Designing a minibinder for a Chitinophagaceae cleaved adhesin domain

An exposed β-strand offers a binder a row of backbone hydrogen bonds, but water can satisfy those too. At this site, on a cleaved adhesin domain-containing protein from a Chitinophagaceae bacterium, the side chains must also suit a surface that mixes aromatic rings with charged, mostly acidic groups.

The target sequence: MQKYMLLYFFLIVSTYCSAQGKYAGTKKGLIGTTYLDSKNIPGLEGWEFQSGSVISPLDDPEMIIADVFRGGSTWICFFSIKEDTALDSQRIIDVLEVKNVMKGWQLYTTSCRHNRVENVEIIALVKWSPTQEFLKPAKQAWRFNRDKRRFEIISVKGVYCINEGLD

The starting binder, 80 residues long: MRRVETLEELERRIEEAAERDAIETFRVKIVPGLEARELKRYVLKAFEGGPALVQVLKFEVLPDSDDILLVLRIRKRRER

Here is the predicted structure of the unmutated complex.
Amino acid sequence: MQKYMLLYFFLIVSTYCSAQGKYAGTKKGLIGTTYLDSKNIPGLEGWEFQSGSVISPLDDPEMIIADVFRGGSTWICFFSIKEDTALDSQRIIDVLEVKNVMKGWQLYTTSCRHNRVENVEIIALVKWSPTQEFLKPAKQAWRFNRDKRRFEIISVKGVYCINEGLD
Amino acid sequence: MRRVETLEELERRIEEAAERDAIETFRVKIVPGLEARELKRYVLKAFEGGPALVQVLKFEVLPDSDDILLVLRIRKRRER
């Protein structure tokens, strides 16, 4: 009986919230949660997965992952610690939410540079192109501060990303 | 970088790369209905316990094609 009441409650909440862009939670509500399959993160139902990447040094025992999702014009990036490699389980450390992203722009990870120096901790909002090797200028940029375990805004000056999918 | 059009070709390319201890980038043509995370799981499962160690460094849905960009660290498994 109680499981049906909880299911009914979840269905009602989903019906009231628009399926697209329905992330209505706060950063506080997500930080510290653990996920295995990012499609099953509560509050992200119907969001489109965009990318996942390792943003820590290779072979670092503390593996940090950036997972990026899109809901309509809103983009969200989780920085998470890998908890169990066998289960592919992650725990969210911080959340970056970028609203009102224009069509054709993307929140890019891991292939971004600042003044020609690649830095896997840089996240940048760039206009994507099927033909450009360098995605510039960045409209907004951030860096994950590993010591403080949080995203920090940085200057867009000198920030660009490499189009890794270009042939 | 040319598209990898079948999972069989992807597996072959990964096995070849294992001899070089390499970071390789693949553009994988997605089969309709197969999502990026399913491809990630497929790759990890296909090489579980085999001669190659495969670490997924990045997987990304490309905007105009829905192809998957897959960046792998591929090494030869060492036995004890």

Nothing here comes from a binding experiment: structures and outcomes alike are predictions.

The binder pairs its third strand with the target's, joining binder L57, F59 and V61 to target V54, G52 and Q50 through their backbones. Its second helix sits near target D37, F49 and D88. Each step makes one or more changes to the running best and is compared with it.

Step 1. The first changes are E35P, K58E and L62F. Binder E35, in a loop, forms a salt bridge with target K39, and L62 rests against target G165. K58, on the pairing strand, lies against target S53, hydrogen-bonds to T110 and the T109 backbone, and forms a salt bridge with E164. The variant is predicted to bind far worse, and no reliable pose emerges. Placing an acid beside target E164 is a plausible cause, though the three changes cannot be separated.

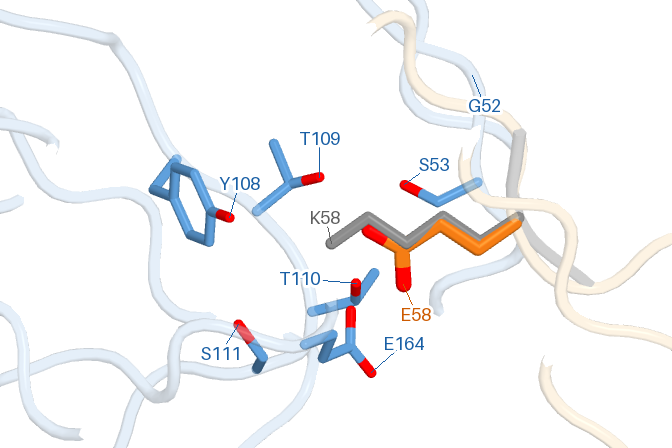
K58E laid onto the earlier pose near target S53, T109, T110 and E164, with the old side chain gray, the new one orange and target residues blue. Dashes in these pictures mark polar contacts in a single prediction; the text goes by what most predictions agree on, which may be fewer bonds.

Step 2. K58Q and L62H replace the same lysine with a neutral amide, and the leucine beside target G165 with a polar ring. Together they are expected to reduce affinity sharply, again leaving the binder's placement uncertain. With no acid introduced, the loss of the lysine's contacts may matter, although histidine could also be responsible.

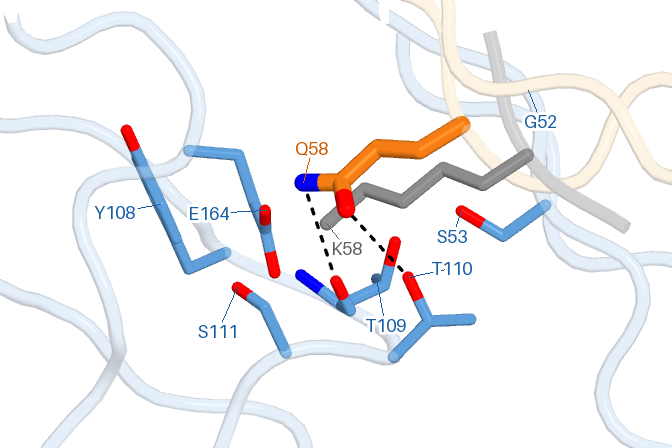
K58Q beside target S53, T109, T110 and E164.

Step 3. R27M, E35L and K58V exchange three charges for hydrophobic groups. R27, on the binder's second strand, hydrogen-bonds to the backbone of target G165, while E35 and K58 pair with target K39 and E164. This design is also predicted to bind far worse, with no trustworthy pose. None of the new side chains can make those polar contacts, which may explain the drop. The starting design remains the running best.

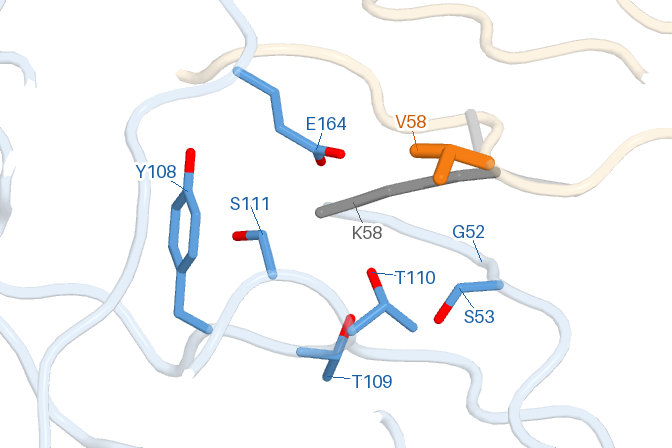
K58V laid onto the earlier pose, with target S53, T109, T110 and E164.

Step 4. R27Q alone alters the arginine that reaches the backbone of target G165. The change is expected to reduce affinity and is dropped. Glutamine only grazes target G165 and D167, and binder R73 loses its salt bridge with target D59. Arginine's length and charge probably suit this acidic end of the target chain.

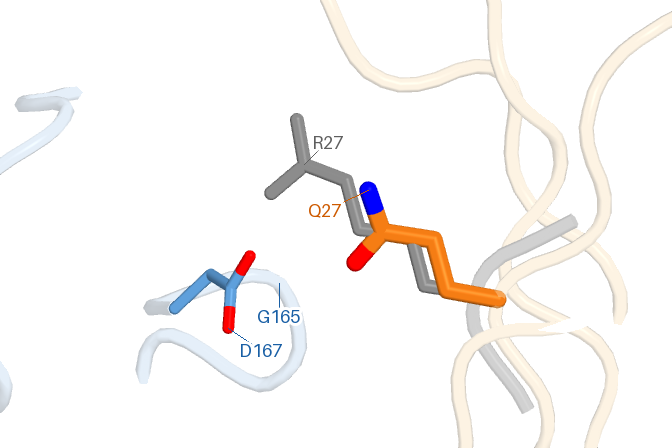
R27Q near target G165 and D167.

Step 5. R2H changes a residue on the binder's first strand that has no lasting contact with the target. The variant is predicted to bind better and becomes the running best. Histidine makes no steady contact either, but neighboring R3 gains a salt bridge with target D167, while binder L62 leaves target G165. Any benefit seems indirect, perhaps through a repositioning of R3.

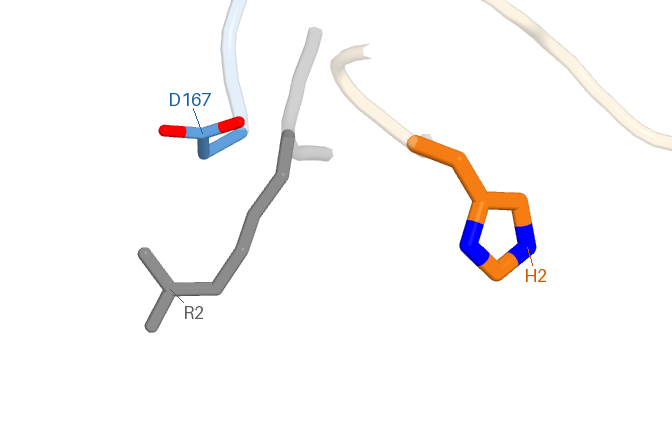
R2H, with target D167.

Step 6. Next come E35W and Q55L. In the running best, binder E35 no longer contacts the target steadily, and Q55, on the third strand, just brushes target L58 and M63. The pair is predicted to bind worse and is not kept. Leucine settles against target M63, but tryptophan finds no partner, and binder A36 and F59 lose their packing against target F49 and G52. The new hydrophobic contact may not make up for a looser center.

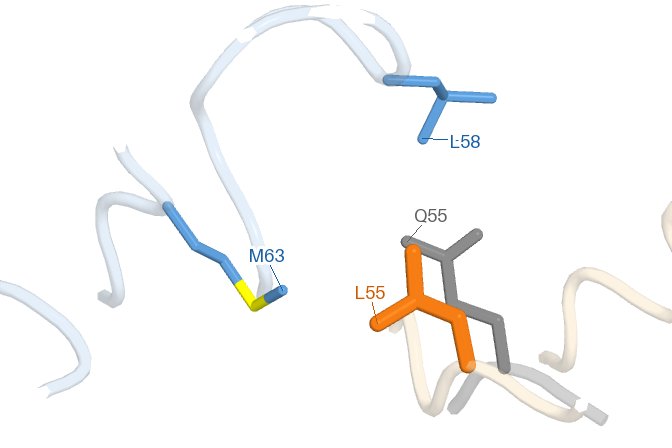
Q55L beside target L58 and M63.

Step 7. V31P alters a binder loop residue with no steady target contact, and K40L replaces the helix lysine that pairs with target D88. These changes are expected to reduce affinity, so both are discarded. Neither new residue engages the target, and packing against target F49, G52 and S53 thins. Losing the salt bridge is a likely cause, though proline could also disturb the loop.

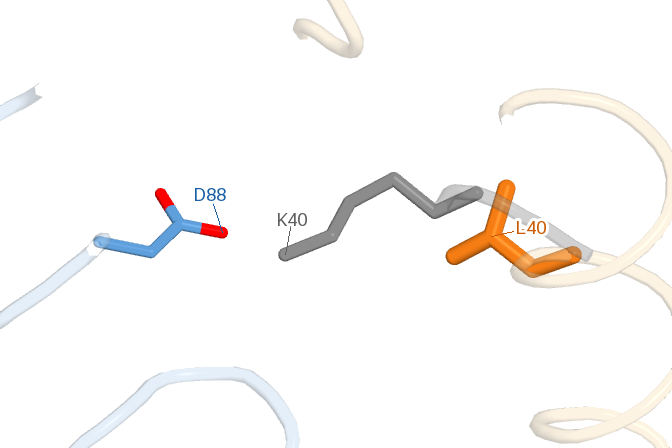
K40L, with target D88.

Step 8. F59Y and E60Q change neighbors on the pairing strand. Binder F59 lies against target F49 and G52, while E60 touches target S51, hydrogen-bonds to Y108 and sits close to the like-charged E164. The result is predicted to bind better and becomes the running best. Tyrosine keeps the ring contacts and adds a hydrogen bond to target D37. Glutamine keeps the S51 and Y108 contacts without the repulsion. Either change could account for the gain, which comes even though binder K58 loses its bond to target T110.

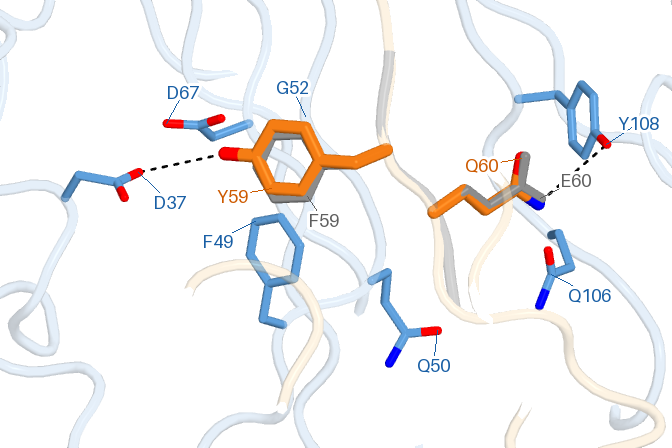
F59Y and E60Q among target D37, F49, G52 and Y108.

Step 9. K58H, D64L and L69F arrive together. Binder K58 contacts target S53, T109 and E164, the loop residue D64 leans on target W128, and L69, on the fourth strand, touches target E164. Predicted affinity stays about the same, and the running best stands. Histidine hydrogen-bonds to target S53 and the G52 backbone, leucine stays against W128, and phenylalanine covers E164 and G165. These contacts may offset the lost salt bridge and reduced packing against target Y108 and Q106.

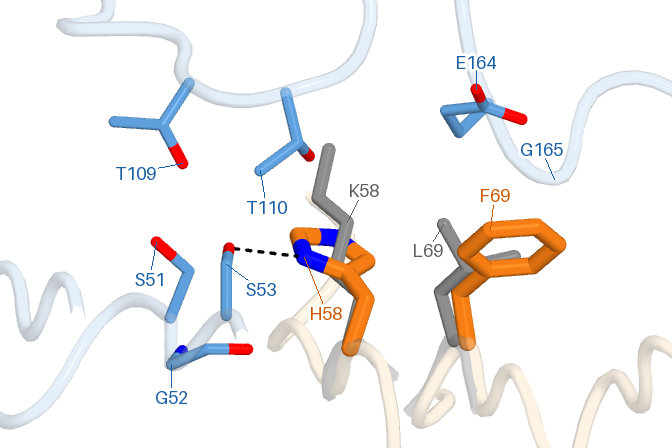
K58H and L69F near target G52, S53, E164 and G165.

Step 10. The changes are M1P, P32D and K40R. Binder M1 now touches target D167, P32 has no steady contact, and K40 pairs with target D37 and D88 while lying near the positive K82. This combination is expected to enhance affinity and is carried forward. Proline nestles against target G165 and L166, aspartate makes no lasting contact, and arginine keeps the D88 bridge but not the one to D37. Binder R37 and L57 gain packing against target K39 and V54, while Y59 loses its bond to target D37. A snugger fit may be the reason, but no single change can be credited.

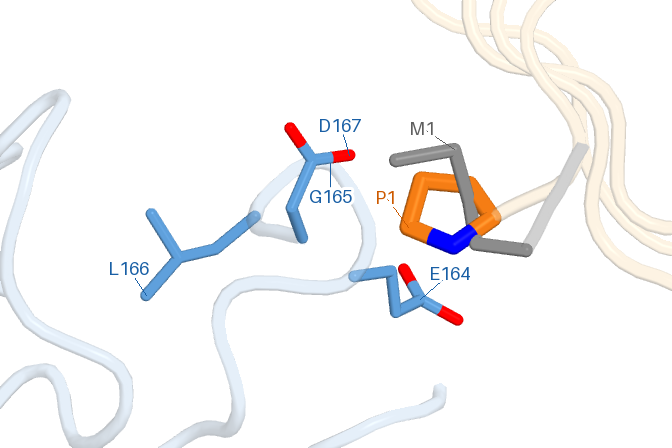
M1P beside target G165, L166 and D167.

Step 11. P1M restores methionine where proline touches target G165 and L166, and V56W enlarges a pairing-strand residue that only skims target V54. The variant is predicted to bind far worse and is set aside. Tryptophan reaches target I55, T110 and V120 and hydrogen-bonds to E118, but the binder shifts. Its R27 loses target G165, and its R40 loses target D88. Since earlier designs accommodate methionine, the bulky ring is the likelier cause.

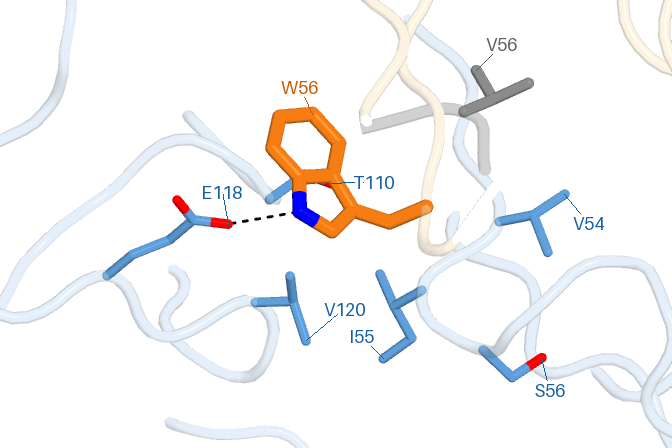
V56W, with the old binder laid onto the new pose, near target I55, T110, E118 and V120.

Step 12. K58V, this time alone, replaces the lysine that contacts target S53, T109 and E164. The design is predicted to bind worse, and lysine stays. Valine touches only target T110, and binder L57 and Q60 lose packing against target V54 and Y108. Valine generally suits a strand, but this position appears to need polar contacts, which both lysine and histidine provide.

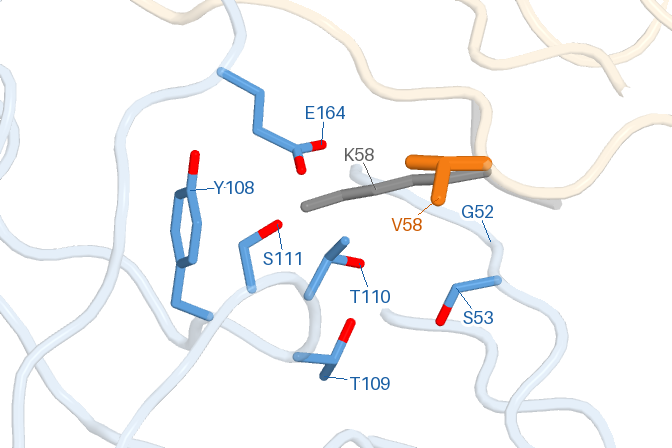
K58V among target S53, T109, T110 and E164.

Step 13. R37E reverses the charge of a binder helix residue that pairs with target D37 and touches K39 and F49. Q60K adds a charge where glutamine rests against target S51 and Y108. Expected affinity is essentially unchanged, and neither is adopted. Glutamate sits near the like-charged target D37 but hydrogen-bonds to S38, while lysine gains a salt bridge with target E164. Binder E35 also pairs with target K39 again. Gains and losses may cancel.

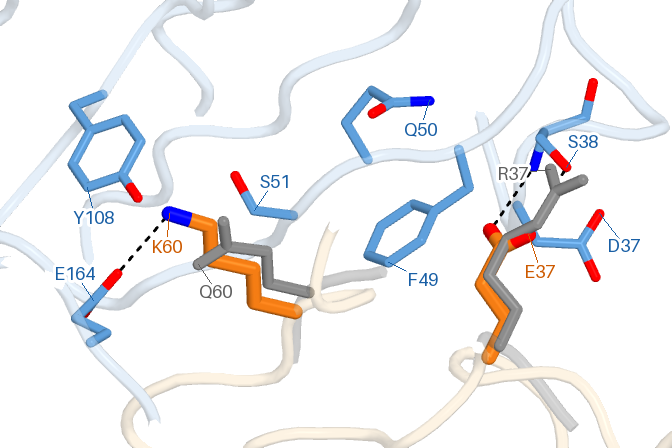
R37E and Q60K, with target D37, S38, F49, Y108 and E164.

Step 14. Y59W enlarges the binder ring that lies against target F49 and G52. The variant is predicted to bind about as well, so tyrosine stays. Tryptophan keeps those contacts and the backbone bond, and also reaches target S53 and I65, while binder L57 loses its packing against target V54. There seems to be room for a larger ring but little net reward.

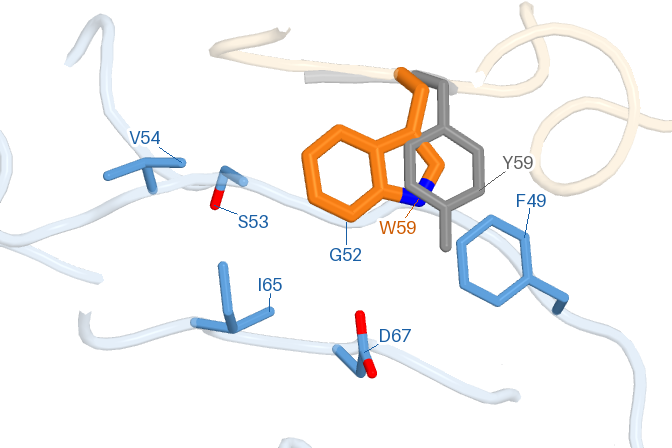
Y59W against target F49, G52, S53 and I65.

Step 15. Q55E puts an acid where binder Q55 lightly touches target V54 and M63. The change is expected to leave affinity much as it is and is not kept. Glutamate makes no steady contact, suggesting that the glutamine contributes little.

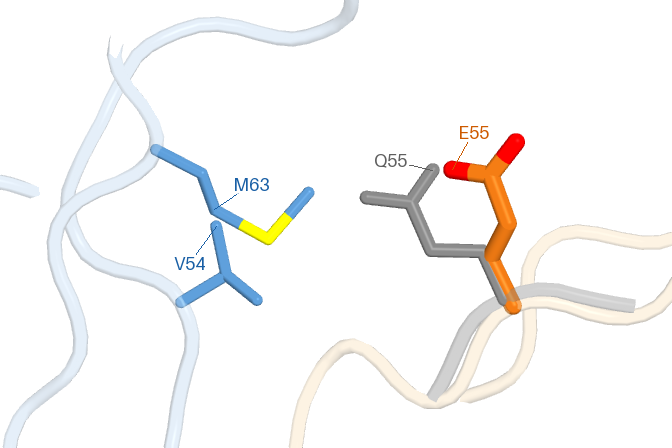
Q55E near target V54 and M63.

The best design overall comes from step 10 and carries M1P, R2H, P32D, K40R, F59Y and E60Q. It is predicted to bind far better than the starting binder, with a confidently modelled interface.

Its sequence: PHRVETLEELERRIEEAAERDAIETFRVKIVDGLEARELRRYVLKAFEGGPALVQVLKYQVLPDSDDILLVLRIRKRRER

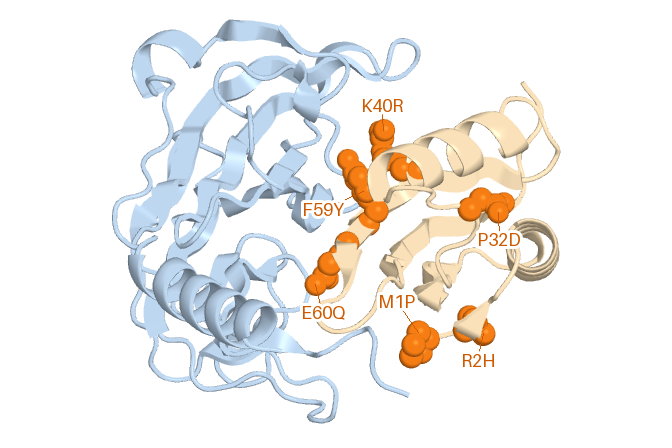
The final complex, with the target pale blue, the binder pale orange and side chains that differ from the start as orange spheres.

The predictions favor a binder that keeps positions 57, 59 and 61 paired with the backbone of target V54, G52 and Q50. Along that strand, they favor lysine at 58 for target T109 and E164, with histidine a possible alternative. Position 59 suits an aromatic ring against target F49. Position 60 suits glutamine against target Y108, and perhaps lysine, which also avoids repelling E164.

Around the strand, the favored binder has R27 reaching target G165, R3 paired with target D167 and a positive residue at 40 for target D88. Its P1 rests against target G165 and L166, and its residues 62 to 64 against target W128. The predictions argue against shortening R27, making 58 hydrophobic and, less certainly, making 58 acidic, removing the charge at 40 or placing a bulky ring at 56. Extra hydrophobic contact appears to be worth little when it comes at the cost of the existing fit.